The target is a NUDIX pyrophosphatase, from a family of enzymes that cleave nucleoside diphosphate derivatives. Its site combines a glutamate-rich helix, exposed strand residues and several surrounding loops.

Target sequence: MRSVEPQVRRVVTCFLENGGQILVLRRSQRVGTYRGKWGAVAGYVEDGETPEQAARKEILEETGIADAELVRTGRPYEFLDEGIGVLWVIHPFRFRVKSREVRLDWEHDEARWIDPAELEGMDTVPHLADSWKRVSGEERAVEDEEGDEGQTG

The starting binder was a 71-residue minibinder with two helices: QPPEEEEREEAREALVEISAAIFKAKKAVRRAIRALRRAGSEASDEEEERAMRIYAILEEAEAEVEELLMQ

This is the structural model for those sequences.
């Protein structure tokens, strides 16, 4: 009856690429959600952070990589989970890295470098392939939509 | 048998608030785990393990709240 504004939760999803392949991480048994499913480097945007700052923090914390080069900032997108009253705002990014060495934290138990086409056949967290499409670059050639300042990086 | 619409809506609003609070707490514990991991001492190893347990408890509570919200 009374409507309640959804809680906004901002997340970054970061695709690290090397040699035409992207990094996916398998969620460990120590996490509470999506155990064993594949995702990218991801995390929440904290108060006082920009989405890019959050992305670089999560890359460092989840892989140990400190020198990733930003290649593309994807247009953020939303989805509303009415069941729990949450509006998710996803900020996708693509970075290039020079080394495939990663140092995982407790949240993931495997790292794998895959061709992006493989995402469609993997058991992934929700919307991973959609996030990749936002940073692959081909379907949104050269700023077709007005008003998205600062989205390309 | 007939639903108590006002009471159910109030309970739902409270569960949404609880979900938001758990989410905020999870982010803070995650920061704490990372800080303890960077410290790298024997004492911080034990605190890190306890913080990971707290994180797991919060995730379980979040899942319970979400189940109630989805009915």
């Amino acid at each position: 009856m009374r409507s309640v504004e959804p809680q906004v939760r901002r997340v970054v999803t970061c695709f690290l690429e090397n040699g035409g392949q992207i990094l996916v991480l398998r969620r460990s048994q120590r996490v509470g959600t999506y155990r064993g499913k594949w995702g990218a480097v991801a995390g929440y945007v904290e108060d006082g952070e920009t989405p890019e700052q959050a992305a670089r923090k999560e890359i460092l914390e989840e892989t140990g990589i400190a020198d990733a080069e930003l290649v593309r900032t994807g247009r953020p997108y939303e989805f509303l989970d009415e069941g729990i009253g949450v509006l998710w705002v996803i900020h996708p990014f693509r970075f290039r890295v020079k080394s495939r060495e990663v140092r995982l934290d407790w949240e993931h138990d495997e790292a794998r470098w895959i061709d992006p086409a493989e995402l469609e056949g993997m058991d992934t967290v929700p919307h991973l392939a959609d996030s990749w499409k936002r940073v692959s670059g081909e379907e949104r050639a050269v700023e077709d939509e007005e008003g998205d300042e600062g989205q390309t990086g | 048998q007939p639903p108590e619409e006002e009471e159910r809506e109030e309970a739902r609003e409270a569960l949404v608030e609880i979900s938001a609070a758990i989410f905020k707490a999870k982010k803070a514990v995650r920061r704490a785990i990372r800080a303890l991991r960077r410290a790298g001492s024997e004492a911080s190893d034990e605190e890190e393990e306890r913080a990971m347990r707290i994180y797991a408890i919060l995730e379980e509570a979040e899942a319970e709240v979400e189940e109630l919200l989805m009915q």

Nothing was tested at the bench; all structures and binding effects are model predictions. Each variant was built on the running best, initially the starting design, and its mutations were kept only if it ranked higher.

With R34E+R37K, the binder was predicted to rank far below the running best. On the binder's first helix, R34 had formed salt bridges with target E58, E61 and E62, whereas glutamate put like charges together. K37 lost the arginine's hydrogen bond to the backbone of target L104, and binder R38 lost its bridge to target E61. Charge repulsion was the likely culprit, although the mutations were not separated.

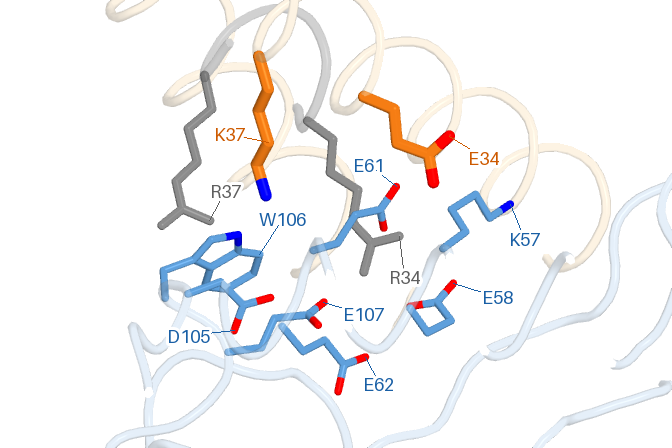
R34E+R37K near target E58, E61, E62 and D105, with old side chains in gray, new ones in orange and target residues in blue. Each close-up shows one of several predicted models, with close polar atoms joined by dashes; only those that persist from model to model count as bonds in the text.

The predicted consequence of F23M was weakened binding. This first-helix position lay against target R9 and Y44 both before and after. The contacts alone did not explain the loss, but a flat, rigid ring may suit those side chains better than flexible methionine.

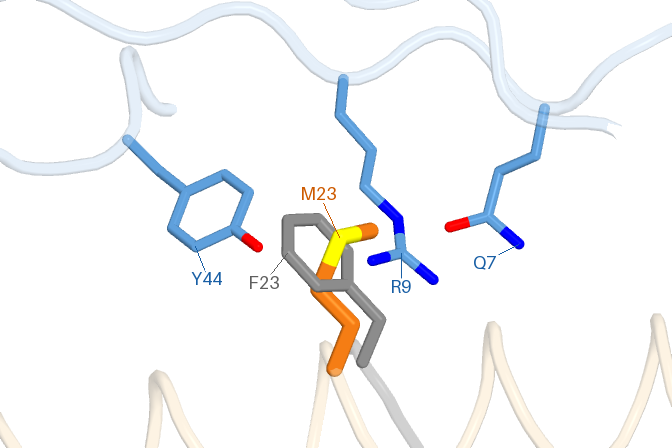
F23M beside target Q7, R9 and Y44.

For the R34K+E59Q variant, the modelled affinity declined. Binder K34 kept a salt bridge to target E61 but not to E58 or E62, and binder R37 lost its hydrogen bond to target L104. On the second helix, Q59 preserved the hydrogen bond to the backbone of target G32. That pointed toward the lysine, whose compact charged tip spans neighboring carboxylates less readily than arginine's.

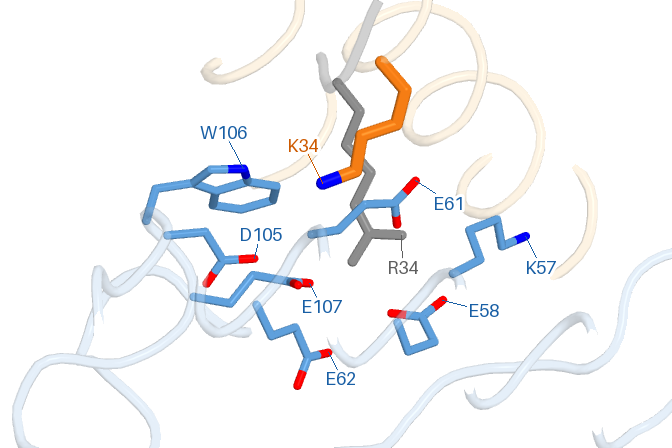
R34K with target K57, E58, E61 and E62.

Given A63R+M70R, predicted binding rose, and this variant became the running best. Near the binder's C-terminus, M70 had rested on target G83 and I84; arginine stayed against I84 and added a salt bridge to target D81. Where binder A63 had made no lasting contact, R63 hydrogen-bonded to the backbone of target G32, though it also approached the like-charged target R35. Either mutation could have helped.

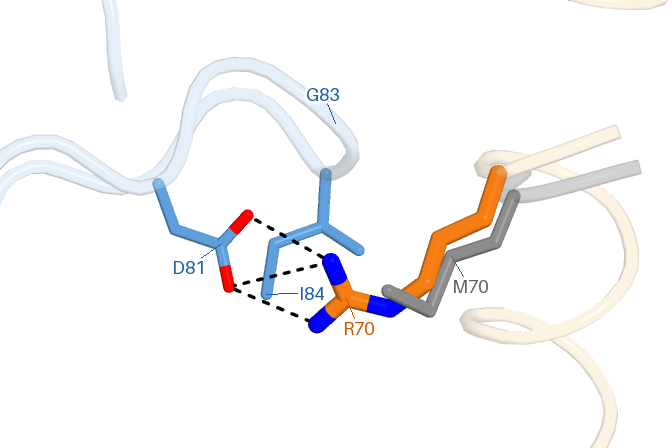
M70R beside target D81, G83 and I84.

Carrying K27L, the binder was expected to attach about as firmly as the running best. Leucine lay against target Y44 and E46 just as lysine had, suggesting that this first-helix position worked through its hydrocarbon rather than its charge. Binder R63 lost its hydrogen bond to target G32 at no evident cost.

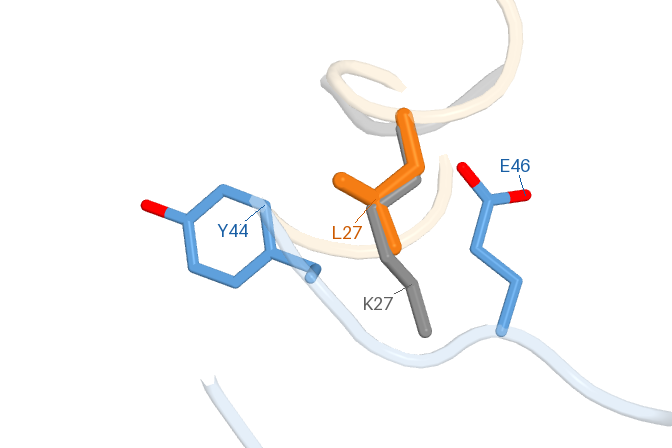
K27L with target Y44 and E46.

With R70F, the binder ranked below the running best in predicted binding. Phenylalanine gave up both the salt bridge to target D81 and the packing on I84, and binder R63's hydrogen bond disappeared again. Since K27L had tolerated that last loss, the result suggested that arginine at position 70 was valuable, with a stem for the isoleucine and a charge for the aspartate.

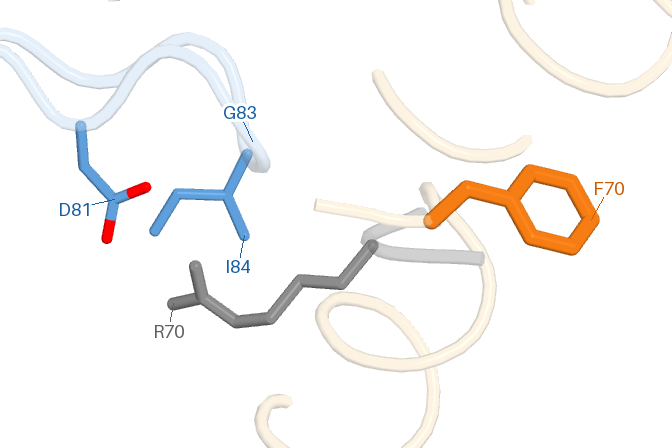
R70F near target D81, G83 and I84.

The computed consequence of R37I+E60M was roughly preserved binding. Binder I37 left target D105 and only grazed W106, and binder Y55 lost its contact with that tryptophan. On the second helix, M60 reached target G32, which the glutamate had not steadily touched. Gains and losses may have cancelled, or none mattered much.

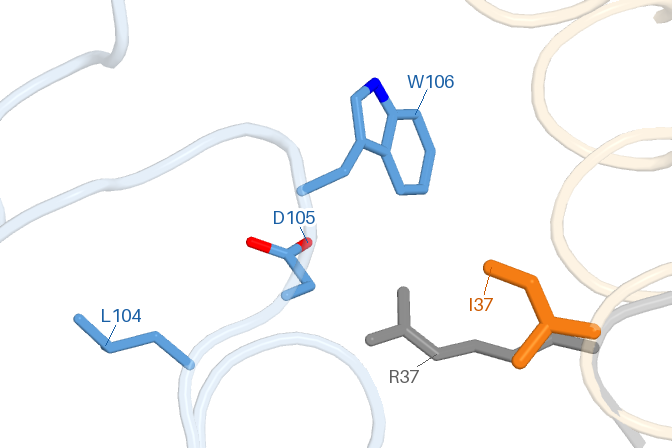
R37I near target L104, D105 and W106.

For the E49D+E66R variant, the predicted affinity fell. Both positions lie on the binder's second helix. E49 had formed a salt bridge with target R30, which the shorter aspartate hardly reached. R66 still leaned on target I84, but binder R70 no longer did. Either the lost bridge or the disturbed packing could account for the decline.

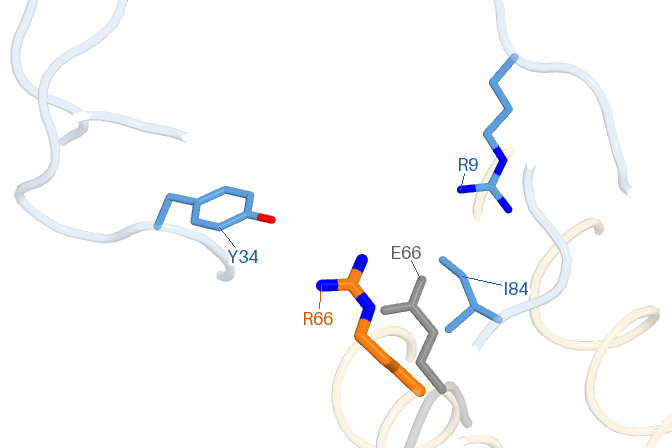
E66R with target R9, Y34 and I84.

Modelled binding, given Y55F+E59W, stayed about level. Binder F55 sat on target W106 as tyrosine had, so the hydroxyl seemed dispensable. Binder W59 exchanged a hydrogen bond to the backbone of target G32 for broader packing across G32 and T33, possibly an even trade.

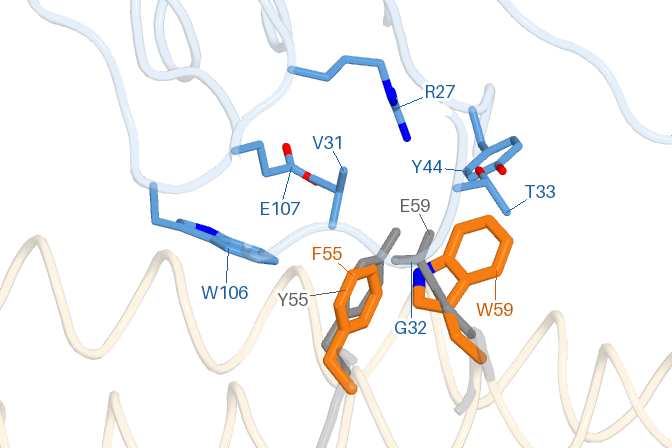
Y55F+E59W among target V31, G32, T33 and W106.

Carrying K27Y+M52F, the binder was predicted to attach less firmly. Binder Y27 kept the contact with target Y44 but lost E46, while F52, on the second helix, touched target R30 and W106 as methionine had. New contacts from binder R12 and A20 to target E82 and Q7, respectively, did not compensate. One or both rings may have fitted poorly.

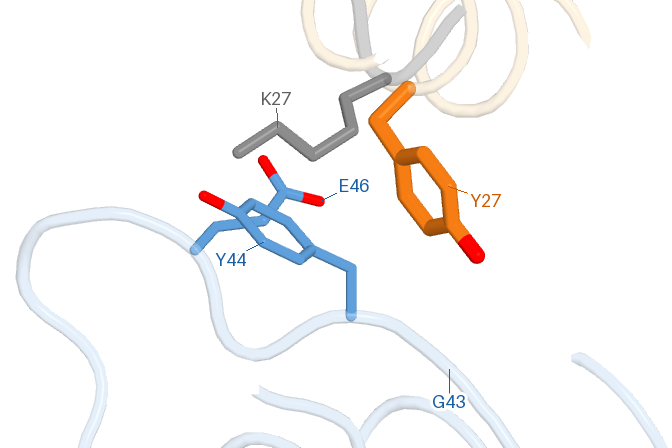
K27Y beside target G43, Y44 and E46.

With F23A+E49N, the binder likely ranked below the running best. Binder A23 was too small to do more than brush target R9 and Y44, and neutral N49 lost the salt bridge to target R30. Both losses echoed earlier variants, but their shares could not be separated.

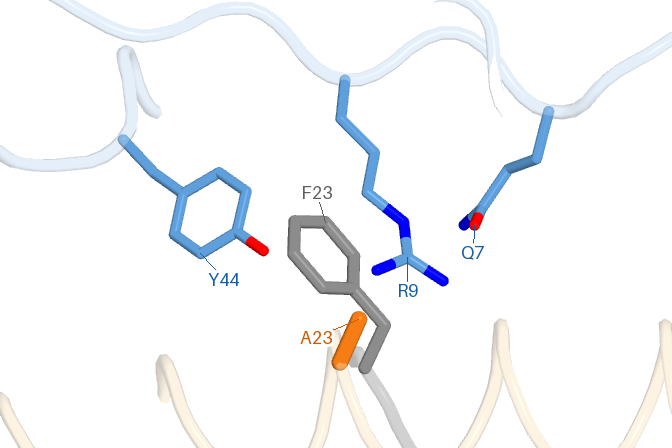
F23A near target Q7, R9 and Y44.

The predicted consequence of V16M+M52I was strengthened binding, making this the running best. On the binder's first helix, V16 had lacked a steady partner, whereas the longer methionine reached target V4 and G85. Binder I52 kept the packing on target R30 and W106. Elsewhere, binder R12 gained a hydrogen bond to the backbone of target E82, and R63 lost its bond to target G32. Added hydrophobic contact was a plausible explanation, but so was a better fit from isoleucine.

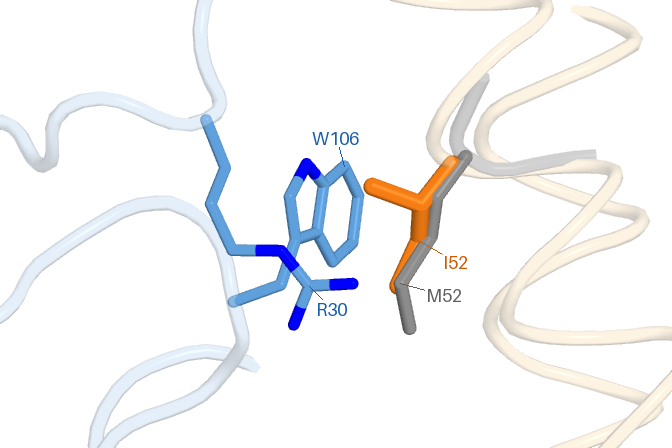
M52I beside target R30 and W106.

For the F23Y+R37Q variant, the computed affinity held about steady. Binder Y23 retained target R9 and Y44 and also touched W88, consistent with a preference for a ring here. Binder Q37 gave up its contacts with target L104 and D105. As with isoleucine, replacing this arginine carried no clear net penalty.

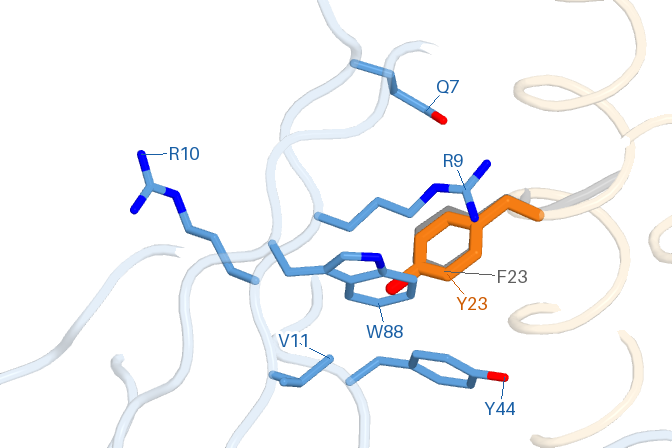
F23Y with target R9, Y44 and W88.

Given L69M, predicted binding stayed near that of the running best. Both side chains, late in the binder's second helix, rested on target I84, which apparently accepted either hydrophobic shape.

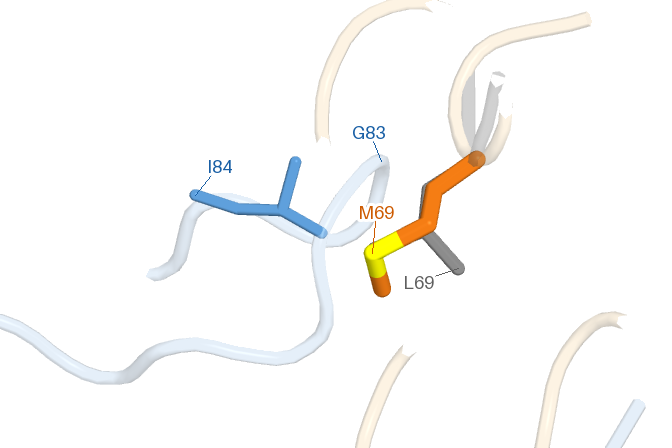
L69M beside target G83 and I84.

Carrying E9D+R30D, the binder was expected to hold the target less firmly. On the first helix, binder R30 had bridged target E58, E62 and E107 and lain against W106. Aspartate lost all of that and placed a negative charge near E107, while binder R34 also lost a bridge to E107. Binder D9 let go of target R2, but the charge reversal looked like the greater problem.

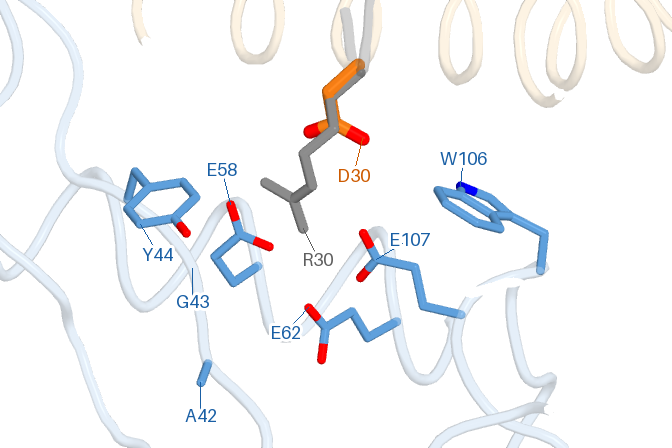
Binder mutation R30D with target E58, E62, W106 and E107.

With K27V, the binder ranked alongside the running best in predicted binding. Even short, branched valine reached target Y44 and E46, reinforcing the idea that modest aliphatic packing sufficed here.

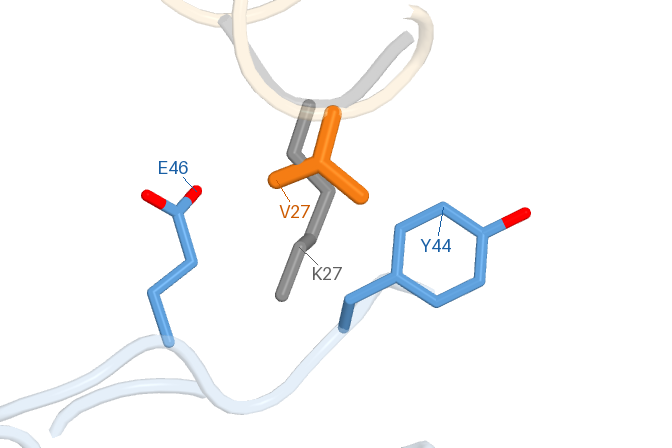
K27V beside target Y44 and E46.

The modelled consequence of A56Q was stronger binding, and the mutation joined the running best. On the second helix, binder A56 had only skimmed target R30 and G32. Glutamine was long enough to hydrogen-bond to the backbone of target R30. That bond probably outweighed the loss of binder R34's bridge to target E107 and binder E59's packing on target G32.

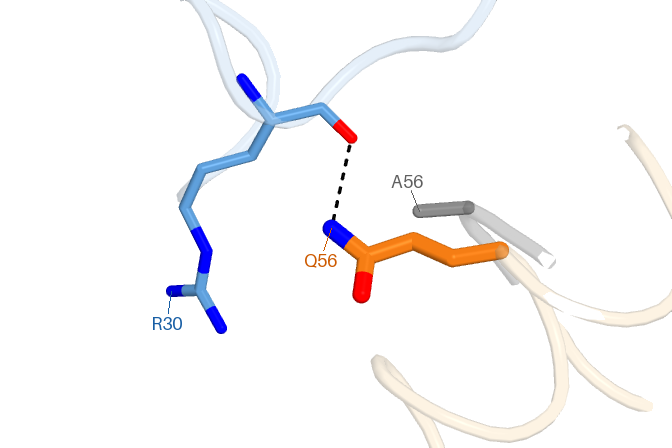
A56Q beside target R30.

For the E9R variant, the predicted affinity hardly changed. Binder E9 had touched target M1, whereas arginine found no consistent partner. Binder R12 gained a hydrogen bond to the backbone of target G83, and binder R37 approached the like-charged target R103. Position 9, at the interface's edge, seemed to matter little.

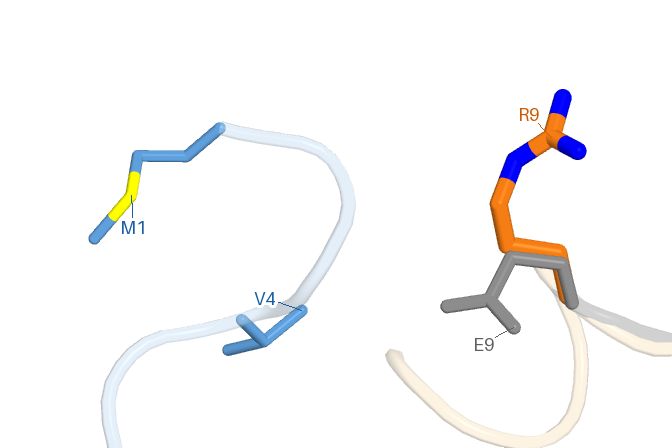
E9R near target M1 and V4.

The overall best design carried V16M+M52I+A56Q+A63R+M70R. It was predicted to bind far better than the start, with a confidently modelled interface, although binder M16 and R63 showed no steady target contacts in that final model.

Final sequence: QPPEEEEREEAREALMEISAAIFKAKKAVRRAIRALRRAGSEASDEEEERAIRIYQILEEAEREVEELLRQ

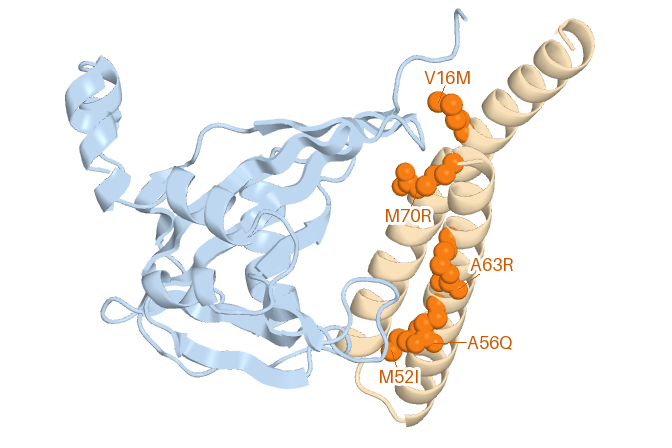
The final complex, with the target in pale blue, the binder in pale orange and side chains that differ from the start as orange spheres.

The predictions favor a binder that presents arginines at positions 30 and 34 to the target's acidic patch of E58, E61, E62 and E107. Variants with acids at those positions, or lysine at 34, fared worse, though each carried another mutation. Binder position 23 favors an aromatic ring against target R9 and Y44. On the second helix, the models favor glutamine at 56 for the backbone of target R30, glutamate at 49 for that residue's side chain, and arginine at 70 for target D81 and I84.

Hydrophobic packing completes the predicted interface: binder I52 and an aromatic residue at 55 against target W106, and leucine or methionine at 69 against target I84. Methionine at 16 may help, but was never tested alone. Binder positions 9, 37 and 59 appear more forgiving, and 27 accepts lysine, leucine or valine. The predictions argue against acids facing the glutamate patch, losing the ring at 23, shortening the side chain at 49, phenylalanine at 70, and rings at both 27 and 52.